Designing a minibinder for a Variovorax cAMP-binding domain

This site poses a problem of mixed chemistry: leucines, valines and aromatic rings offer greasy surface to cover, but charged side chains lie among them, and burying a charge without a partner is costly. The target is a CRP or protein kinase A regulatory subunit type of cAMP-binding domain from Variovorax sp. YR216.

Target sequence: MTTEPVLLHGIRAALTSNPWFARLPEPVRADVVSRVRVRMLSEGEWAFCREEMPDGVYAVLEGILRVSSVTLDGRETLLDFYGSGTWCGEVALLAGQRRFFGAQACGNAVLAHVPAADFEALMAKWPVFSRALLQLEAERLSLVLGALETYSSRTTKQRLAMRLLLLARDHGLEVERGIAIGLELSHETLARLTGSTRQRVNNILNAWKRAGLVEHHYGRVLLLDKAAVEKIAQL

The starting binder has 72 residues in three helices: MEELIEKLRELEEKNLKILEEKAEKGEPVTPEIVKEAARETVEVVRELLEKASEERRPEILRILGVARGSPQ

Co-folded model of the target and the binder:
């Protein structure tokens, strides 16, 4: 109770790092924050599971969620890692569908949960909130259409380069020698992110280490030459 | 596959048109409009997932993922 104003400030600060949320008018942002229920997760606990009916929308306040689904043959497909400020889960809720993927804590995580009824109330109360959601959907479609319309399959090398650049953007810390990615990225994890094998990822990373593009030590990646990696991703 | 990608393009154009028309007329975007947009997107995405190679499934599933706003 006595820490409630401090907690609300911290929630707002974490959420405001997200451009979509930051663009909302202040009264709308305050209302969203007032409806947040905080959830604390330990290593390996699920924020939500694939095929569950949505109970609301989530945002990461602190920590990391590992996001996954399954291949057609039932093996795990690793999609992404969501860090602080990442909102997720609204598409299935809006569509009235079961979750398409699950999200699981990597270490300790603190989440903002907006229950389904509150999310519905926000849309009904604030037309600008509904507008922002429709804008988000249009932006999402635009980005993915660009990726899909190439029709060419990227090589494992290109996919790995792209994934490392995105992970560096979302979870990186600039240091003297480059960008240190703040995730455990074993050969196995990178293989799952790229839809490839450990051996193929290992071969690519060894070549990049010899060329001075990256370091990979104890599962940590240091991006030494971002421009060279961008050329490999064909950015 | 090309037919489904075209359907997604049509949905993008539809959503952008709704945003433009509502702004011009000073009319709200309603919850029902947002829900219909989401349902239409999910319908096409499910069909894409049925036809997509395993290499392409992660990119398609990511359509349904994060609300980052101006992502890279």
């Amino acid at each position: 109770m006595t820490t409630e104003p401090v907690l609300l400030h911290g929630i707002r600060a974490a959420l405001t790092s997200n451009p979509w949320f930051a663009r909302l008018p202040e009264p709308v942002r305050a209302d969203v924050v007032s409806r947040v229920r905080v959830r604390m997760l330990s290593e390996g606990e699920w924020a939500f599971c694939r095929e569950e009916m949505p109970d609301g929308v989530y945002a990461v306040l602190e920590g990391i969620l590992r996001v996954s689904s399954v291949t057609l043959d039932g093996r795990e497909t690793l999609l992404d890692f969501y860090g602080s400020g990442t909102w997720c889960g609204e598409v299935a809720l809006l569509a009235g569908q079961r979750r398409f993927f699950g999200a699981q804590a990597c270490g300790n995580a603190v989440l903002a949960h907006v229950p389904a009824a509150d999310f519905e109330a926000l849309m009904a109360k604030w037309p600008v909130f509904s507008r922002a959601l429709l804008q988000l959907e249009a932006e999402r479609l635009s980005l993915v259409l660009g990726a899909l319309e190439t029709y060419s399959s990227r090589t494992t090398k290109q996919r790995l380069a792209m994934r490392l650049l995105l992970l560096a953007r979302d979870h990186g810390l600039e240091v003297e020698r480059g960008i240190a990615i703040g995730l455990e990225l074993s050969h196995e994890t990178l293989a799952r992110l790229t839809g490839s094998t450990r051996q193929r990822v290992n071969n690519i990373l060894n070549a990049w280490k010899r060329a001075g593009l990256v370091e990979h030590h104890y599962g940590r990646v240091l991006l030494l030459d971002k421009a060279a990696v961008e050329k490999i991703a064909q950015l | 596959m090309e037919e489904l990608i075209e359907k997604l393009r049509e949905l993008e154009e539809k959503n952008l048109k709704i945003l433009e028309e509502k702004a011009e007329k000073g009319e709200p975007v309603t919850p029902e409009i947002v829900k219909e947009a989401a349902r239409e997107t999910v319908e096409v995405v499910r069909e894409l997932l049925e036809k997509a190679s395993e290499e392409r499934r992660p990119e398609i599933l990511r359509i349904l993922g994060v609300a980052r706003g101006s992502p890279q």

All structures and binding effects here are inferred by computation, and none has been observed experimentally.

Initially, binder helix 1 lies along target Leu134 to Leu145, helix 2 covers target Leu94, Ala95 and Phe100, and helix 3 runs past target Leu79 toward Trp87. Each mutant is made from, and compared with, the best design so far, called the reference. Changed residues always belong to the binder.

1. Ile60 to Phe is predicted to be neutral. Ile only grazes target Leu148, whereas the larger ring rests against target Ala147, Leu148 and Tyr151. Elsewhere, the salt bridge from binder Arg9 to target Glu149 disappears, among other rearrangements that may offset the extra packing. The starting design remains the reference.

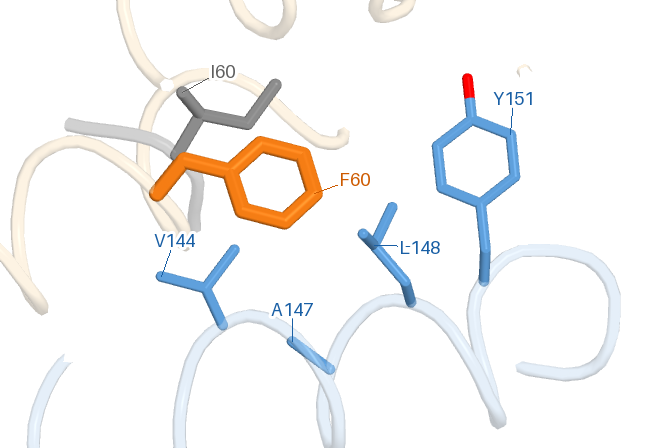
Ile60 to Phe beside target Ala147, Leu148 and Tyr151, with the old side chain gray, the new one orange and target residues blue. Each close-up shows one of several predicted models, with close polar atoms joined by dashes; the discussion ignores those that don't recur across predictions.

2. Arg39 to Lys leaves computed binding about level, and is not kept. Both residues lean on target Ala95. A methyl group needs only a nonpolar neighbour, which the hydrocarbon stem of either side chain can presumably supply.

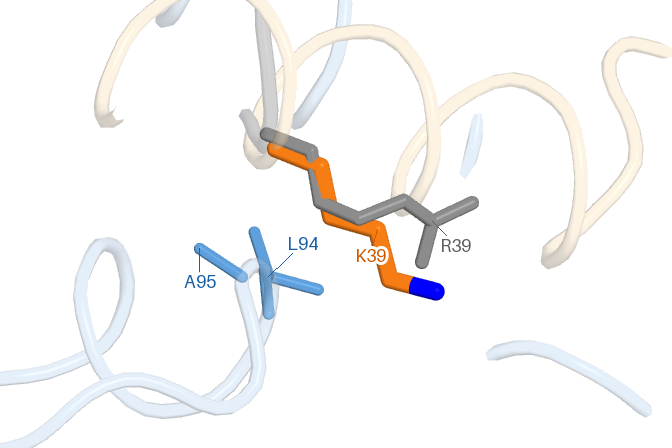
Arg39 to Lys near target Leu94 and Ala95.

3. With Arg62 to Tyr, the modelled interface neither improves nor deteriorates. Tyr removes a positive charge from beside target Arg163, but gives up packing and a backbone hydrogen bond at target Leu79, settling on target Thr194 instead. The binder also shifts, so relief of repulsion may be cancelled by losses elsewhere. Arg stays.

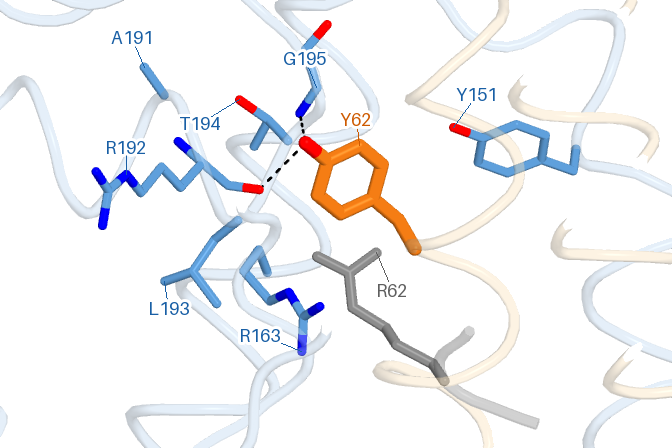
Arg62 to Tyr near target Arg163 and Thr194, with the old binder overlaid on the new pose.

4. Glu27 to Ser with Leu61 to Ile is predicted to be neutral. Position 27 only brushes target Arg131 either way. Ile61 keeps the contact with target Leu79 and adds target Phe101, while binder Arg62 loses its hydrogen bond to the Leu79 backbone. Either branched hydrocarbon seems to suit this greasy spot, and neither change is retained.

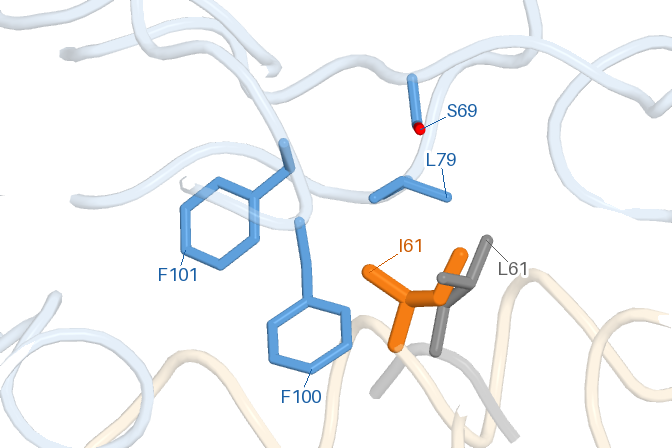
Leu61 to Ile beside target Leu79 and Phe101.

5. Lys35 to Arg plus Gln72 to Asn has little effect on computed binding. Lys35 lies on target Leu94 and forms a salt bridge with target Glu120; Arg hardly reaches either. Asn72 makes only a glancing contact with target Arg23, where Gln had no steady partner. The salt bridge looks dispensable in this pairing, and the reference stands.

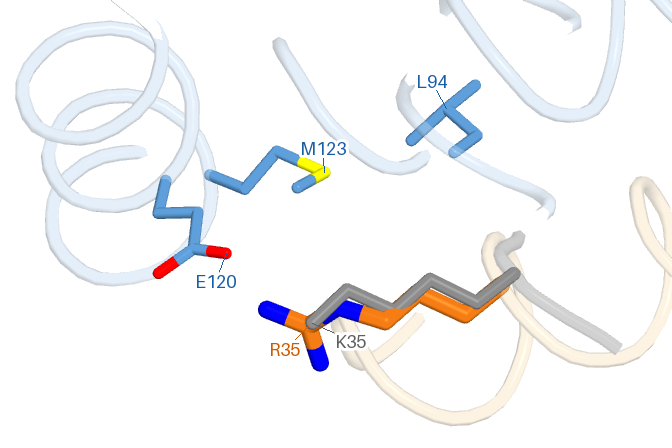
Lys35 to Arg near target Leu94, Glu120 and Met123.

6. Arg9 to Asp is predicted neither to stabilize nor to destabilize the complex, and is set aside. The short acid loses the salt bridge to target Glu149 and most of the contact with target Leu145. Tolerating a charge reversal suggests that this ion pair contributes little, as is common where water competes for both partners.

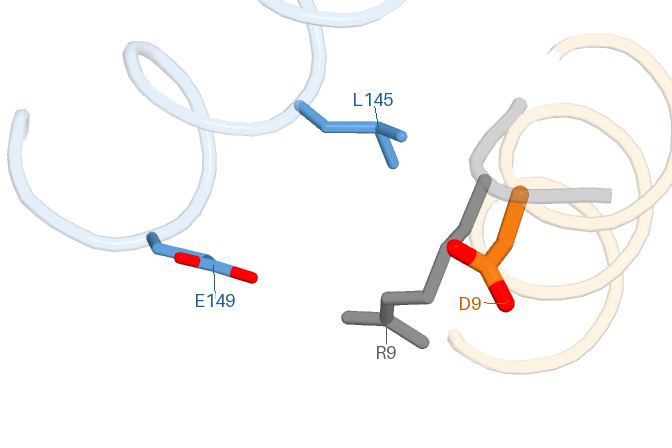
Arg9 to Asp near target Leu145 and Glu149.

7. Glu2 to Asp and Glu54 to Tyr together leave the modelled interface about as good as before. Position 2 has no lasting target contact in either form. Glu54 touches target Thr71 and Leu72 and hydrogen bonds to the Leu72 backbone, none of which Tyr preserves. These loop contacts appear to matter little, and both changes are dropped.

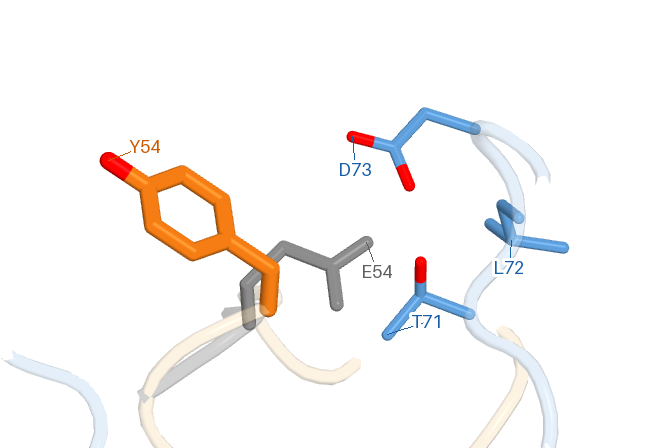
Glu54 to Tyr by target Thr71, Leu72 and Asp73.

8. For Val66 to Phe, computed binding holds roughly steady. Val sits against target Tyr82 and Thr86, with a backbone hydrogen bond to target Arg140. Phe instead reaches a patch including target Trp20, Trp87 and Leu136, while binder Ala67 loses its backbone hydrogen bonds to target Asn18 and Trp87. Packing seems to be traded for hydrogen bonding, and Val is kept.

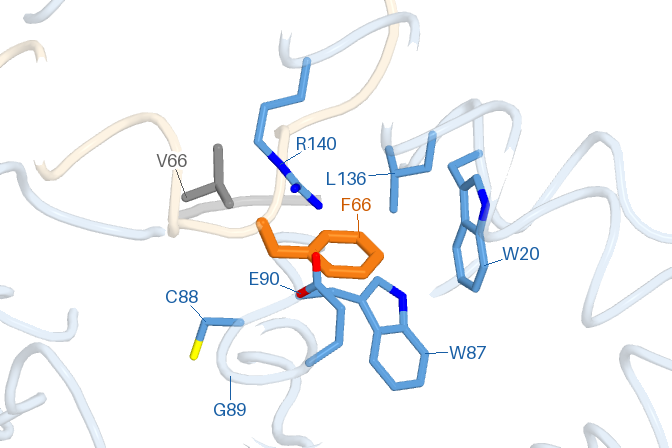
Val66 to Phe among target Trp20, Trp87 and Leu136.

9. Ile5 to Leu with Val66 to Ala is predicted to be neutral, so neither carries forward. Leu5 makes firmer contact with target Leu148. Ala66 still touches target Tyr82 and now hydrogen bonds to it through the backbone, but leaves target Thr86 and Arg140. With both Ala and Phe tolerated, position 66 appears undemanding about size.

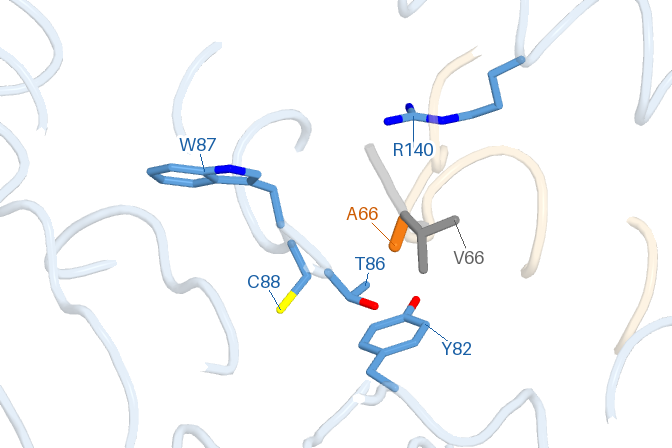
Val66 to Ala near target Tyr82 and Thr86.

10. Pro58 to Lys is predicted to stabilize the complex. Pro simply rests on target Thr77. Lys hydrogen bonds to that residue and to the backbone of target Arg192, and lays its stem on target Leu79; binder Leu49 also gains contact with target Phe100. A long chain with a donor at its tip plausibly suits this mix of hydrocarbon and oxygen atoms, and removing proline may also relax helix 3. This mutant becomes the reference.

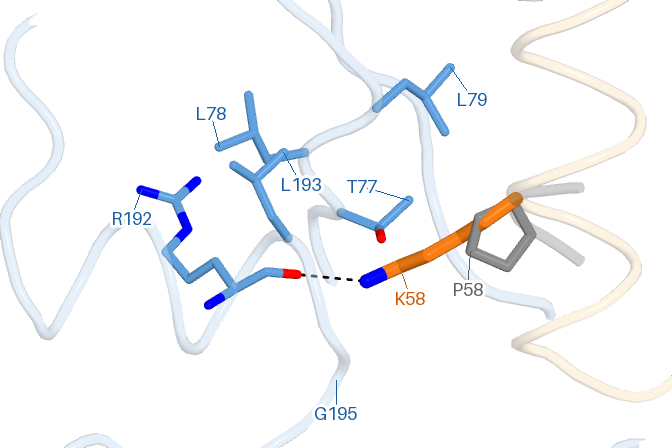
Pro58 to Lys with target Thr77, Leu79 and Arg192.

11. Val29 to Ile plus Ala67 to Val brings no real change in computed binding. Ile29 covers the same target residues as Val: Ser130, Arg131 and Leu134. Binder Val67 keeps its backbone hydrogen bonds and adds packing on target Trp20 and Leu136, but binder Arg68 loses a backbone bond to Trp20. The extra bulk seems to fit without net benefit, and is not adopted.

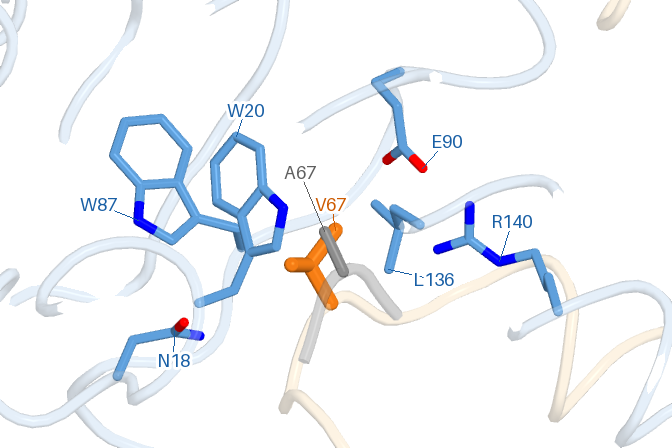
Ala67 to Val beside target Trp20, Trp87 and Leu136.

12. Val29 to Arg with Arg68 to Ile is predicted to be strongly deleterious, and is discarded. Arg29 abandons the patch at target Ser130, Arg131 and Leu134, perhaps repelled by Arg131. Ile68 gives up a salt bridge with target Asp170 and packs around target Trp20, Trp87 and Leu136, while binder Lys58 loses its hydrogen bond to target Thr77. Losing the nonpolar contact at 29 is a plausible cause, but neither change is tested alone.

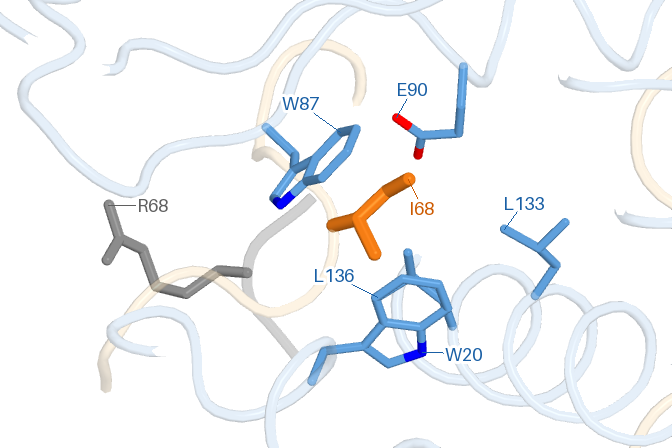
Arg68 to Ile near target Trp20, Trp87 and Leu136, with the old binder overlaid on the new pose.

13. With Glu50 to Ala and Arg57 to Pro, the modelled interface deteriorates. Glu50 barely meets target Leu72, whereas Arg57 packs on it and hydrogen bonds to the backbone of target Val70. Neither replacement holds a target contact, and the binder shifts. Proline lacks an amide hydrogen and could distort helix 3, though the pair leaves the cause uncertain. The reference is unchanged.

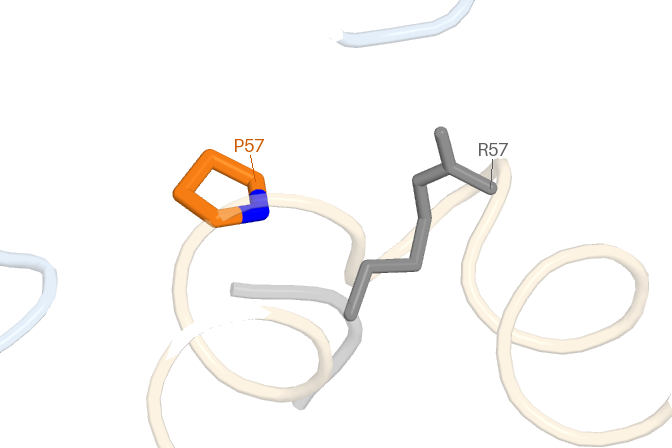
Arg57 to Pro, with the old binder overlaid on the new pose and no target residue close enough to draw.

14. Gly65 to Ala together with Arg68 to Trp is predicted to be beneficial. Ala65 keeps the backbone hydrogen bond to target Tyr82 and adds a methyl against target Leu79 and Phe101. Arg68 had sat between attraction to target Asp170 and repulsion from target Arg169. Trp occupies a different site, against target Val91, Phe100, Phe101 and Arg140, with a backbone hydrogen bond to Arg140. Filling this largely nonpolar pocket probably helps, as may alanine's preference for helices, but their shares cannot be separated. Both changes enter the reference.

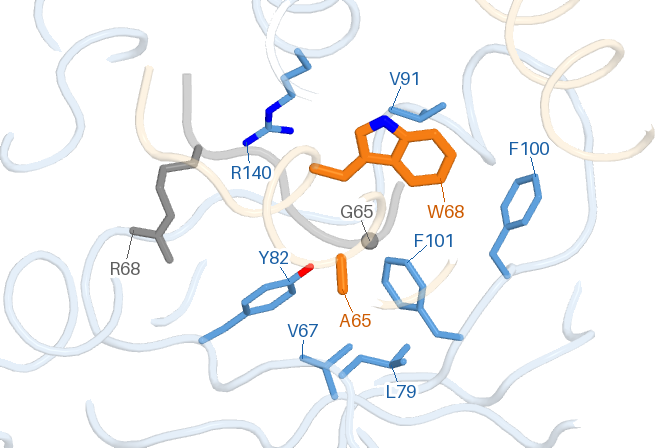
Gly65 to Ala and Arg68 to Trp among target Leu79, Val91, Phe100, Phe101 and Arg140, with the old binder overlaid on the new pose.

15. Arg46 to Glu leaves computed binding essentially where it was. Hydrogen bonds to target Gln97 and the backbone of target Arg98 vanish, while packing on target Phe100 survives. The side chain's stem may matter more here than its charge. Arg is retained.

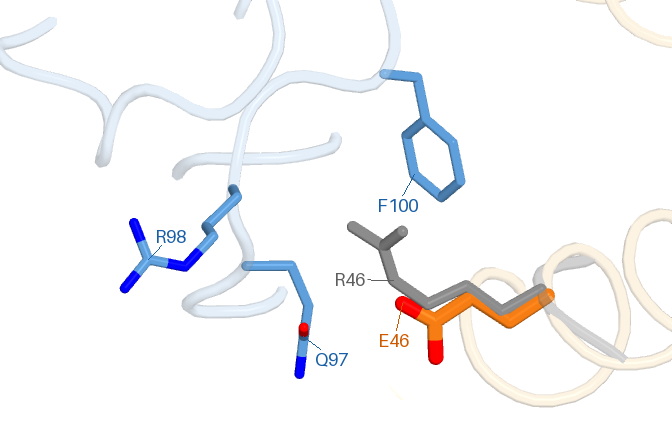
Arg46 to Glu near target Gln97, Arg98 and Phe100.

16. Glu27 to Asp plus Ala65 to Lys sends computed binding sharply down, and neither is kept. Asp27 loses the backbone hydrogen bond that Glu now makes to target Arg131. Lys65 gains a salt bridge with target Asp80, but pushes in among target Val67, Leu79, Tyr82 and Phe101, and binder Trp68 loses contact with Phe101. Since Ser at 27 was tolerated earlier, crowding and charge burial at 65 are the likelier explanation, though this is not isolated.

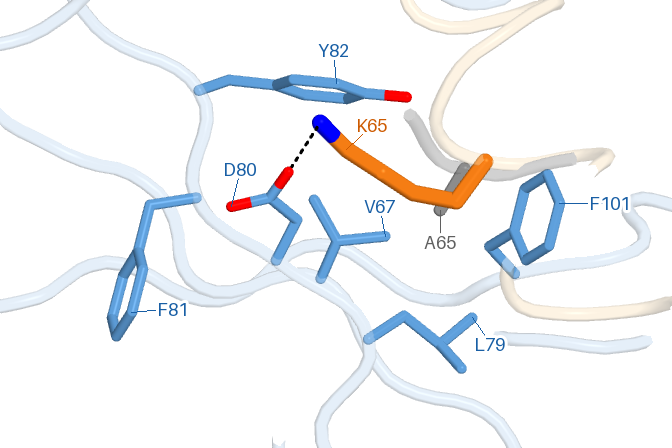
Ala65 to Lys among target Val67, Leu79, Asp80, Tyr82 and Phe101.

17. Arg46 to Lys is predicted to be neutral and is not adopted. Lys keeps the hydrogen bond to target Gln97 and the packing on target Phe100, losing the bond to the backbone of target Arg98. As with Glu, the polar tip appears interchangeable.

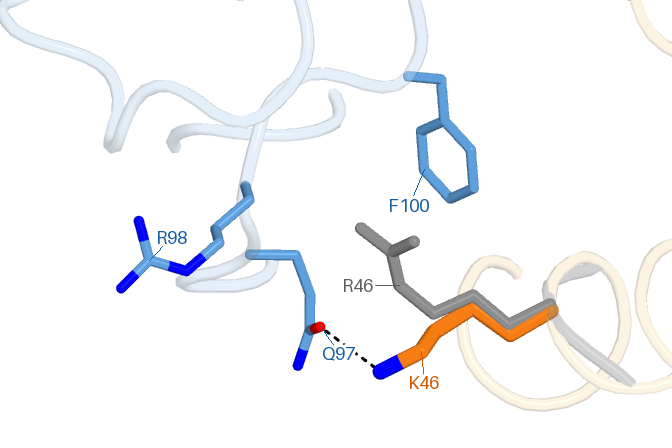
Arg46 to Lys near target Gln97, Arg98 and Phe100.

The best design is mutant 14, carrying Pro58 to Lys, Gly65 to Ala and Arg68 to Trp. Its interface is modelled with confidence, and its predicted binding is far better than that of the start.

Final sequence: MEELIEKLRELEEKNLKILEEKAEKGEPVTPEIVKEAARETVEVVRELLEKASEERRKEILRILAVAWGSPQ

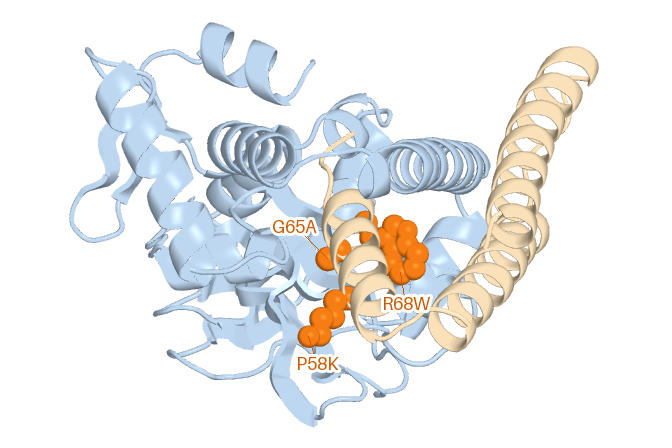
The final complex, with the target pale blue, the binder pale orange and side chains that differ from the start as orange spheres.

For this target, the predictions favor close nonpolar packing from helix 3: a small residue at binder position 65 against target Leu79 and Phe101, paired with Trp at 68 against target Val91, Phe100 and Phe101. At 58 they favor Lys over Pro. Its partners vary between models, ending as packing on target Thr71 and Thr77 and a salt bridge with target Asp73, so reach and flexibility may count more than any particular bond.

Beyond that, the models favor keeping Val or Ile at binder position 29 against target Leu134. Binder Leu8, Val34, Ala38 and Val42 supply further nonpolar contacts, though they were never varied. The charged residues at binder positions 9, 35, 39, 46 and 54 tolerate the replacements tried, and extra bulk at 60, 66 or 67 brings no predicted gain. The things to avoid, each inferred from a paired change, are a long charged side chain at 29 or 65 and proline at 57.